# Substitutions in an antibody Fv against a Mesotoga DUF2283 protein

The target was a DUF2283 domain-containing protein from an unclassified Mesotoga, possibly just one domain of it. The modelled site spanned several strands, an acidic loop and a neighbouring helical region.

Target sequence: MKTTIDGYNIIYDDYSDVLYVKERGKISDRGKPFEDDFIILRRNSQTGETVGLTLIDFCKLYRSNYFNDKKLPSPFSIALIDKIASRLDRGK

Starting Fv: VH: EVQLVESGGGLVQPKGSLKLSCAASGFTFSKYSMNWVRQAPGKGLEWVARIYPKKLNYVTYYADSVKDRFTISRDDSQSMLYLQMNNLKTEDTAMYYCVRAGLQYWGQGTSVTVSS VL: DIQMTQSPASLSASVGETVTITCRASGNIHNLLAWFQQKQGKSPQLLVYNADDLADGVPSRFSGSGSGTQYSLKINSLQPEDFGSYYCQHFFNYPRTFGGGTKLEIK

Backbone model:
Amino acid sequence: MKTTIDGYNIIYDDYSDVLYVKERGKISDRGKPFEDDFIILRRNSQTGETVGLTLIDFCKLYRSNYFNDKKLPSPFSIALIDKIASRLDRGK
Amino acid sequence: EVQLVESGGGLVQPKGSLKLSCAASGFTFSKYSMNWVRQAPGKGLEWVARIYPKKLNYVTYYADSVKDRFTISRDDSQSMLYLQMNNLKTEDTAMYYCVRAGLQYWGQGTSVTVSS
Amino acid sequence: DIQMTQSPASLSASVGETVTITCRASGNIHNLLAWFQQKQGKSPQLLVYNADDLADGVPSRFSGSGSGTQYSLKINSLQPEDFGSYYCQHFFNYPRTFGGGTKLEIK
């Protein structure tokens, strides 16, 4: 799936179960694991901002409630993750 | 600061057993998957095993070369990672590294020599 | 199992040169690949995550690229501290195999 939700470019690779999220118009040049390596913060080194996420095993971990206690850096939130997951279900 | 310190390596005969330990500090150990990676003398890196955190039911994965001989385990209350190695072979001779998920933090390694 | 074929196995270069190291996966790994540097007698250090995302503190003269089965690490304007061994590793599935390594030596 490739779409835009709330100003974020969303790519879901069904084969790998990987979700890529990036703020539209922002540049990512660094990656940083958030706790475990299932969540990779996509960062801009010039601004120091987190501009996206790479979520590995996304549907598997979402069904296990893996993300429900994560304190993701602004502007990313569990609400955005929930909205993306809802869109993936409707896309079937 | 994040620290990983491996111990328990040594010299052992083929078909012998050895248990490696990794003491973790400077982070919330129970939130992270943990890995063992090894490097034979003068050779490249080989991933050995991984164990998931409690939230993911401590699921484990093994390289084919060690499956059914090695057991990865953890004690979250003591912030310890373990590798039980049974039925050791000469090809298991290597430096063994404890590696936190995210791959940024590696211990110094502990040396295992399997020789008759 | 996905095998990683890394090339070249060794490489000689001078300070100031640009070098490229490649890894080829036996199956699609969907950009789930890391690059490591290992200096002699030391533990490996992460350089690149997700094929093209530099780790914190890594100089911008390093860059990763590729997709599918074909990936590269490029080092622009080599510095004395860049000599050592380089490894790729995929983390798409299990086992999480490494490439065979590239030893980068001073010419």
């Amino acid at each position: 799936m490739k779409t835009t939700i709330d100003g974020y470019n969303i790519i879901y690779d069904d084969y790998s179960d990987v979700l890529y999220v990036k703020e539209r118009g922002k540049i990512s040049d660094r990656g940083k694991p958030f706790e475990d390596d299932f969540i990779i913060l996509r960062r801009n080194s010039q601004t120091g901002e987190t501009v996206g996420l790479t979520l590995i095993d996304f549907c598997k971990l979402y069904r296990s409630n893996y993300f429900n206690d994560k304190k993701l850096p602004s502007p990313f939130s569990i609400a955005l993750i929930d909205k993306i997951a809802s869109r993936l279900d409707r896309g079937k | 600061e994040v620290q990983l310190v491996e111990s328990g390596g040594g010299l052992v005969q083929p078909k012998g057993s050895l248990k490696l330990s990794c003491a973790a500090s400077g982070f919330t150990f129970s939130k992270y998957s943990m890995n063992w990676v090894r490097q034979a003398p003068g050779k490249g890196l080989e991933w050995v095993a991984r164990i998931y955190p409690k939230k993911l039911n401590y699921v484990t994965y093994y390289a084919d070369s060690v499956k059914d001989r090695f057991t990865i385990s953890r004690d979250d209350s003591q912030s310890m990672l373990y590798l039980q190695m049974n039925n050791l072979k000469t090809e298991d001779t290597a430096m063994y590294y404890c590696v936190r998920a995210g791959l940024q933090y590696w211990g110094q390694g502990t040396s295992v020599t399997v020789s008759s | 199992d996905i095998q990683m074929t890394q090339s070249p196995a060794s490489l000689s270069a001078s300070v100031g040169e640009t070098v490229t190291i490649t890894c080829r996966a036996s199956g699609n790994i969907h950009n789930l690949l890391a690059w490591f540097q290992q200096k002699q007698g030391k533990s490996p250090q992460l350089l690149v995550y997700n094929a093209d995302d530099l780790a914190d503190g890594v100089p911008s003269r390093f860059s990763g690229s590729g997709s599918g089965t074909q990936y590269s690490l490029k080092i622009n304007s080599l510095q004395p501290e860049d000599f050592g061994s380089y490894y790729c590793q995929h983390f798409f599935n299990y086992p999480r195999t490494f490439g065979g390594g590239t030893k980068l030596e001073i010419k």

Binder residues carry HC (heavy chain) or LC (light chain), and residues without either label belong to the target. Numbering is sequential along each chain rather than by an antibody scheme. All structures were computer models, and effects on binding were predicted from them, not measured.

## Trial 1: LC Ala55→Glu

LC Ala55→Glu was predicted to lower affinity sharply. In CDR-L2, the alanine's backbone had hydrogen-bonded to Arg30. The variant could not be placed reliably on the target, so no contacts explained the loss. The starting Fv remained the current lead.

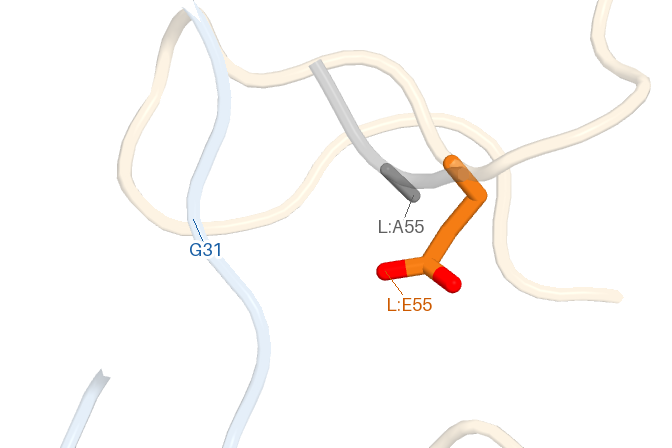
LC Ala55→Glu near Gly31, with the old side chain gray, the new one orange and target residues blue. These views use one predicted model apiece and draw its polar contacts as dashes; the description keeps to bonds found in a majority of the models.

## Trial 2: LC Leu32→Tyr/LC Phe92→Tyr

With LC Leu32→Tyr/LC Phe92→Tyr, the Fv was expected to bind much less avidly. LC Tyr32 still rested against Val18 and Ile56, but LC Tyr92 only grazed Tyr15, whereas phenylalanine had packed against Ser16. LC His30 also lost its hydrogen bond to Asp13, although LC Asp53 gained a salt bridge to Arg42. Neither tyrosine could be blamed individually.

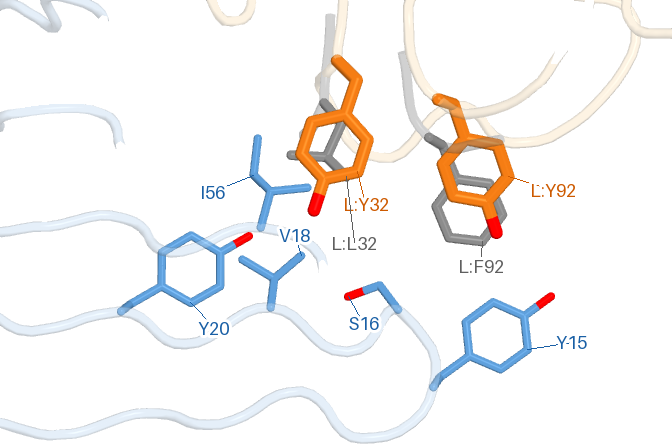
LC Leu32→Tyr/LC Phe92→Tyr with Tyr15, Ser16, Val18, Tyr20 and Ile56.

## Trial 3: HC Lys55→Tyr

The computed outcome of HC Lys55→Tyr was a loss in target engagement. This CDR-H2 lysine had hydrogen-bonded to Asn68 and the backbones of Asn65 and Tyr66, and formed a salt bridge with Asp69. Tyrosine kept only the packing against Tyr66. The lysine's polar contacts apparently outweighed any repulsion from nearby Lys70.

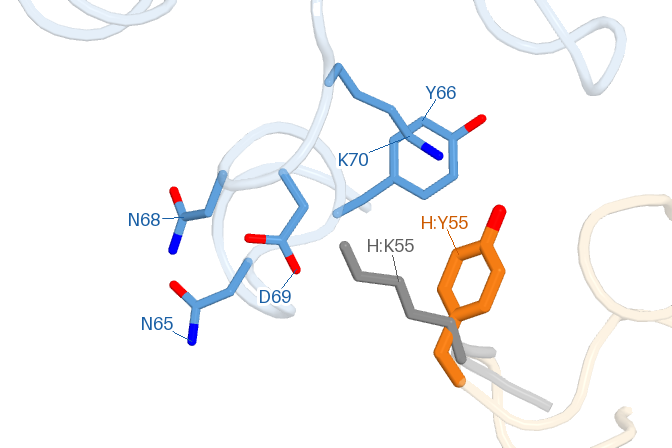
HC Lys55→Tyr beside Asn65, Tyr66, Asn68, Asp69 and Lys70.

## Trial 4: HC Ser33→Arg/LC Tyr49→Leu

In the models, HC Ser33→Arg/LC Tyr49→Leu performed far worse than the current lead. The CDR-H1 serine had held Asp36 through backbone and side-chain hydrogen bonds, while the framework tyrosine lay against Ile40. No dependable binding arrangement emerged afterwards. Arginine may have been too bulky despite its complementary charge, but the leucine could also have been responsible.

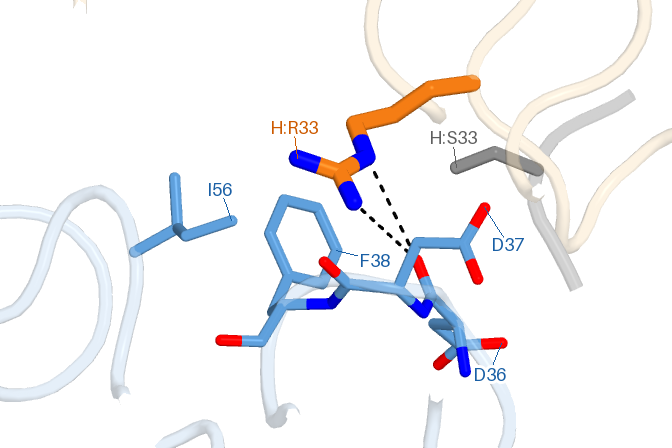
HC Ser33→Arg with Asp36, Asp37, Phe38 and Ile56.

## Trial 5: LC Phe91→Leu

With LC Phe91→Leu, the modelled association improved. The CDR-L3 phenylalanine had leaned on Ile56, whereas leucine made no persistent target contact, so contacts did not explain the gain. A smaller hydrophobic residue perhaps let the surrounding loops settle better. This variant became the current lead.

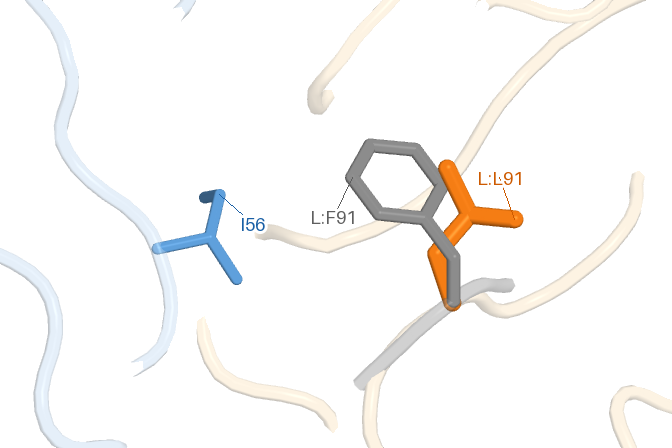
LC Phe91→Leu next to Ile56.

## Trial 6: HC Gln104→Gly/LC Asn93→Gly

HC Gln104→Gly/LC Asn93→Gly was predicted to leave affinity about the same. Neither CDR3 position touched the target consistently, before or after. Elsewhere, the HC Gly102 backbone gained a hydrogen bond to Asp37 while LC Asp53 lost its packing against Arg30, possibly an even trade. The pair was not carried forward.

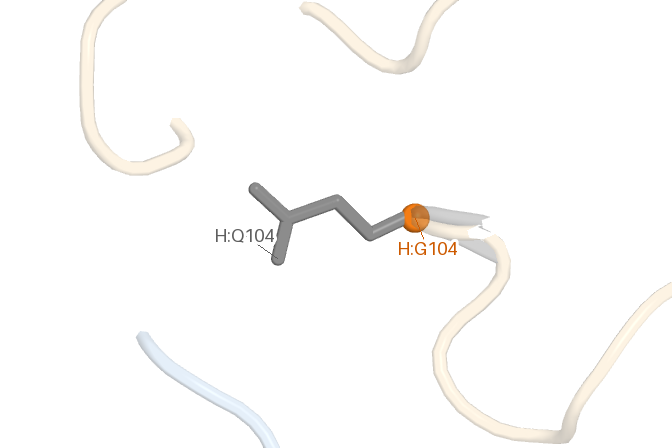
HC Gln104→Gly, with no target residue near enough to draw.

## Trial 7: HC Tyr32→Gln/HC Pro53→Arg

With HC Tyr32→Gln/HC Pro53→Arg, weaker binding was expected. Glutamine replaced the CDR-H1 tyrosine's packing against Glu35 and Asp36 with a hydrogen bond to the Glu35 backbone. In CDR-H2, where proline had skimmed Asp36, arginine paired with Glu35 but approached the positive Lys70. HC Arg50 lost its salt bridge to Asp36 and HC Lys31 its packing against Glu35, suggesting that the new ion pair came at the expense of existing contacts.

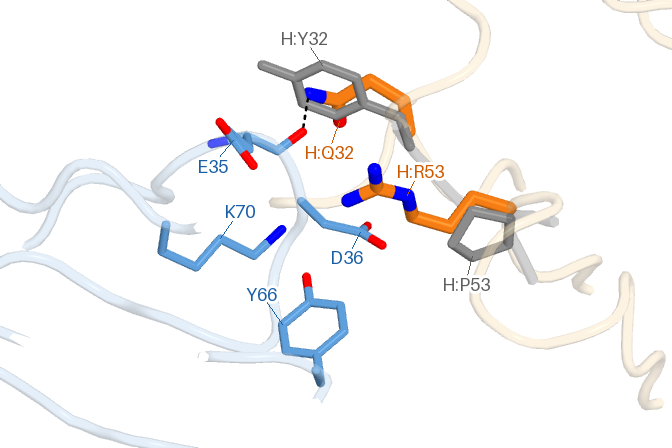
HC Tyr32→Gln/HC Pro53→Arg with Glu35, Asp36, Tyr66 and Lys70.

## Trial 8: LC Asp56→Trp

For LC Asp56→Trp, the predicted result was reduced engagement. In the current lead, this CDR-L2 aspartate only brushed Arg30, Lys32 and Arg43. Tryptophan packed against both arginines, but the LC Ala55 backbone lost its hydrogen bond to Arg30. Extra surface probably could not make up for that bond and for removing a negative charge beside a basic patch.

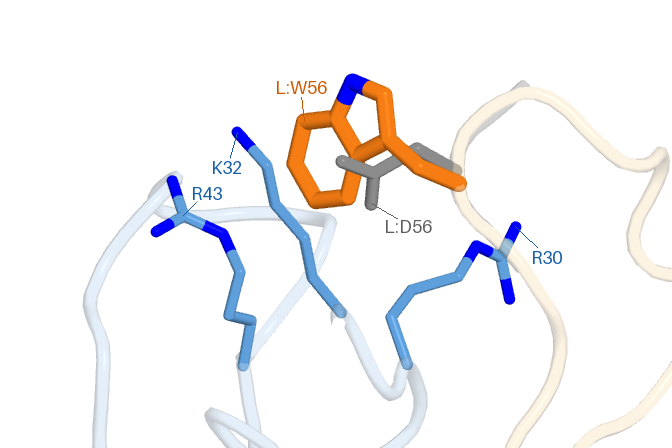
LC Asp56→Trp among Arg30, Lys32 and Arg43.

## Trial 9: HC Lys55→Thr/HC Gly102→Arg

The HC Lys55→Thr/HC Gly102→Arg form was computed to perform far below the current lead. Threonine gave up the lysine's polar network and scarcely reached Ser64 and Tyr66. In CDR-H3, arginine turned glycine's faint contact with Asp37 into packing and a hydrogen bond to its backbone. However, HC Lys31 lost its hold on Glu35, and HC Ser33 its backbone bond to Asp36. Either substitution could have been costly.

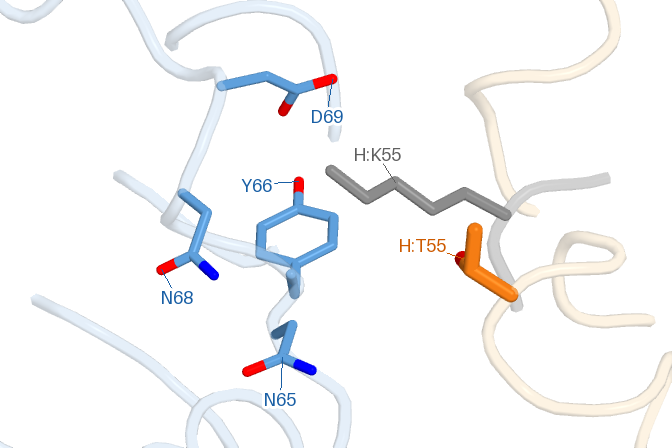
HC Lys55→Thr facing Asn65, Tyr66, Asn68 and Asp69.

## Trial 10: HC Gln104→Pro/LC Asn93→Gly

With HC Gln104→Pro/LC Asn93→Gly, predicted association strengthened. Neither position made lasting target contact in either form, and HC Tyr32 and HC Ala101 lost packing against the acidic loop, leaving the gain unexplained by contacts.

Trial 6 differed only in having glycine at HC position 104, so proline was the better residue in this background, perhaps because it stiffened CDR-H3. Whether LC Gly93 helped remained unknown. Both joined LC Leu91 in the current lead.

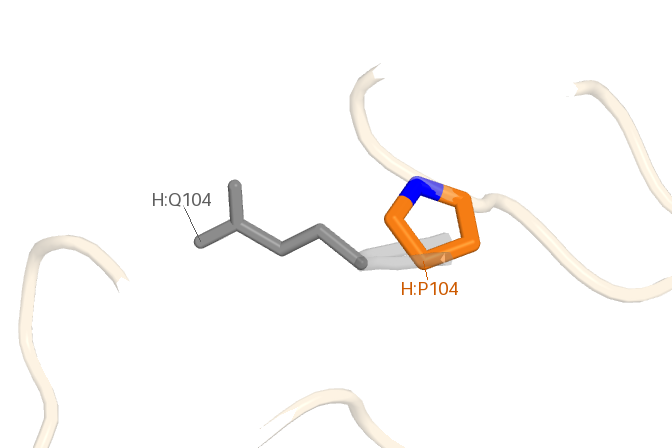
HC Gln104→Pro, with no target residue within drawing distance.

## Trial 11: HC Lys55→Leu/LC Phe92→Trp

HC Lys55→Leu/LC Phe92→Trp was modelled as affinity-lowering. Tryptophan preserved phenylalanine's packing against Tyr15 and Ser16. Leucine merely grazed Ser64, losing the lysine's contacts with Asn65, Tyr66, Asn68 and Asp69. Given trial 3, the missing lysine was a plausible cause, though this pair did not isolate it.

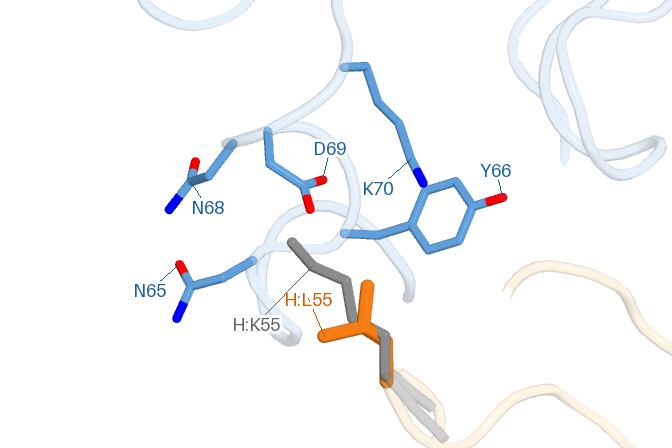
HC Lys55→Leu near Asn65, Tyr66, Asn68, Asp69 and Lys70.

## Trial 12: HC Leu103→Arg

With HC Leu103→Arg, the Fv was predicted to bind far less avidly. Both residues made only glancing contact with Pro33 and Glu35. The losses lay elsewhere: HC Lys31 packing against Glu35, and the hydrogen bonds of HC Lys55 to Asn68 and the LC Val58 backbone to Arg30. A long, charged residue in CDR-H3 may have disturbed how both chains sat.

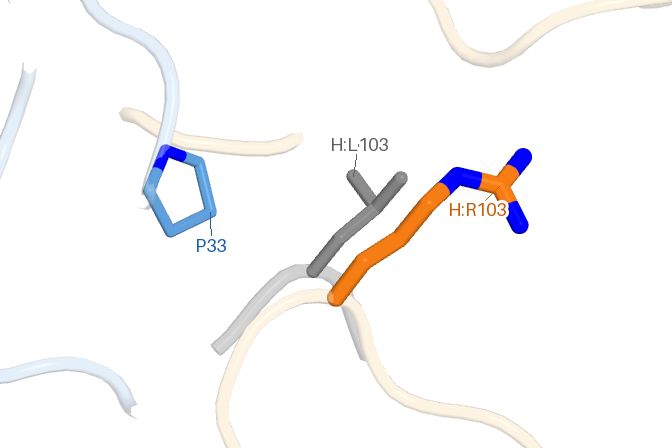
HC Leu103→Arg beside Pro33.

## Trial 13: HC Gly102→Asp/LC Asp53→Glu

The computed outcome of HC Gly102→Asp/LC Asp53→Glu was a large loss of engagement. Both positions had been marginal contacts. Now HC Asp102 pressed against Pro33 and Asp36, while LC Glu53 lay against Arg30 and Gly31 and formed a salt bridge with Arg42. Putting a carboxylate against the acidic loop may have outweighed these additions, although the substitutions were not tested separately.

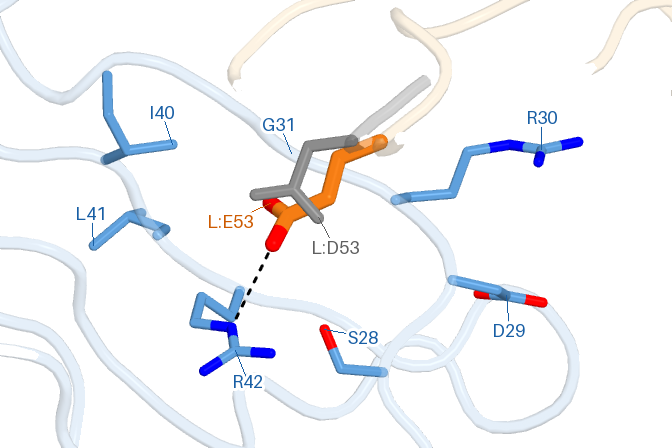
LC Asp53→Glu with surrounding residues including Arg30, Gly31 and Arg42.

## Trial 14: LC Phe92→Thr

The LC Phe92→Thr form fared worse than the current lead in the predictions. The aromatic ring had covered Tyr15 and Ser16, while threonine kept no stable contact and was probably too short to reach this loop. HC Tyr32 regained packing against Asp36, apparently without compensating.

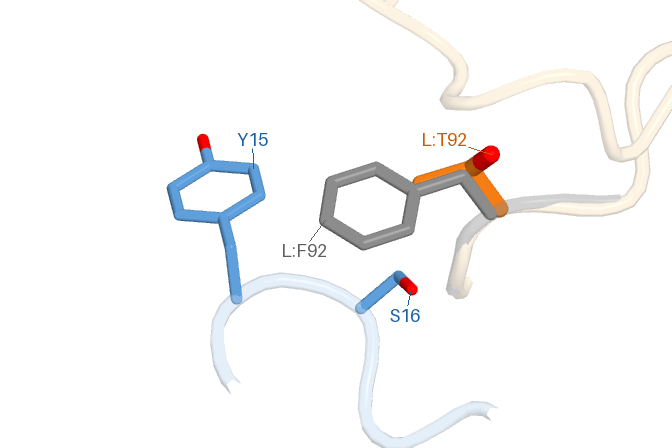
LC Phe92→Thr opposite Tyr15 and Ser16.

## Trial 15: HC Ser33→His/HC Arg50→Met

With HC Ser33→His/HC Arg50→Met, modelled association deteriorated steeply. Histidine retained serine's hydrogen bonding to Asp36 and added packing against Asp36 and Phe38, but methionine abandoned the CDR-H2 arginine's salt bridges to Asp36 and Asp37. The Fv shifted on the target, and LC Leu54 lost its contacts with Arg30 and Gly31. Lost charge pairing, added bulk or both could have caused this.

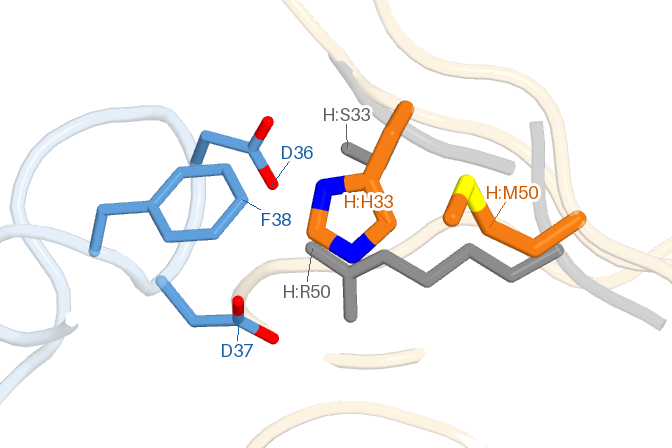
HC Ser33→His/HC Arg50→Met with Asp36, Asp37 and Phe38.

## Final design: HC Gln104→Pro/LC Phe91→Leu/LC Asn93→Gly

The best design overall came from trial 10 and was predicted to bind far better than the start, with a confidently modelled interface.

Final Fv: VH: EVQLVESGGGLVQPKGSLKLSCAASGFTFSKYSMNWVRQAPGKGLEWVARIYPKKLNYVTYYADSVKDRFTISRDDSQSMLYLQMNNLKTEDTAMYYCVRAGLPYWGQGTSVTVSS VL: DIQMTQSPASLSASVGETVTITCRASGNIHNLLAWFQQKQGKSPQLLVYNADDLADGVPSRFSGSGSGTQYSLKINSLQPEDFGSYYCQHLFGYPRTFGGGTKLEIK

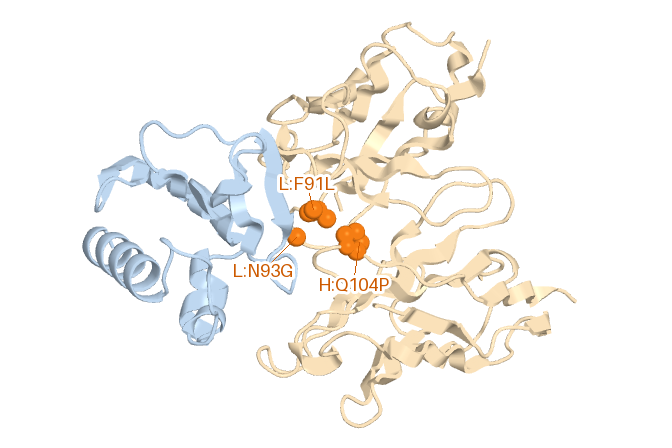
The final complex, with the target pale blue, the binder pale orange and side chains differing from the start as orange spheres.

## What this target wants from a binder

At the acidic loop, the predictions favored positive charges and hydrogen-bond donors: HC Lys31 for Glu35, HC Arg50 for Asp36 and Asp37, and the small HC Ser33 for Asp36. At the helical region they favored HC Lys55, long enough to reach Asn65, Asn68 and Asp69. Every variant lacking it did worse.

Around these, the preferred models used aromatic and hydrophobic packing: HC Tyr52 and HC Leu56 against Phe38, LC Leu32 against Val18, LC Tyr49 against Ile40, and LC His30 and LC Phe92 against Tyr15 and Ser16. The backbones of LC Leu54 and LC Val58 held Gly31 and Arg30, respectively.

The predicted gains came from residues without persistent target contact: LC Leu91, and HC Pro104 alongside LC Gly93. The models argued against glutamate at LC position 55, tryptophan at LC position 56, threonine at LC position 92 and arginine at HC position 103. Charged replacements for HC Gly102 also looked unfavorable, though they were tried only in pairs. Overall, the predictions favored preserving the polar network over adding contacts with larger side chains.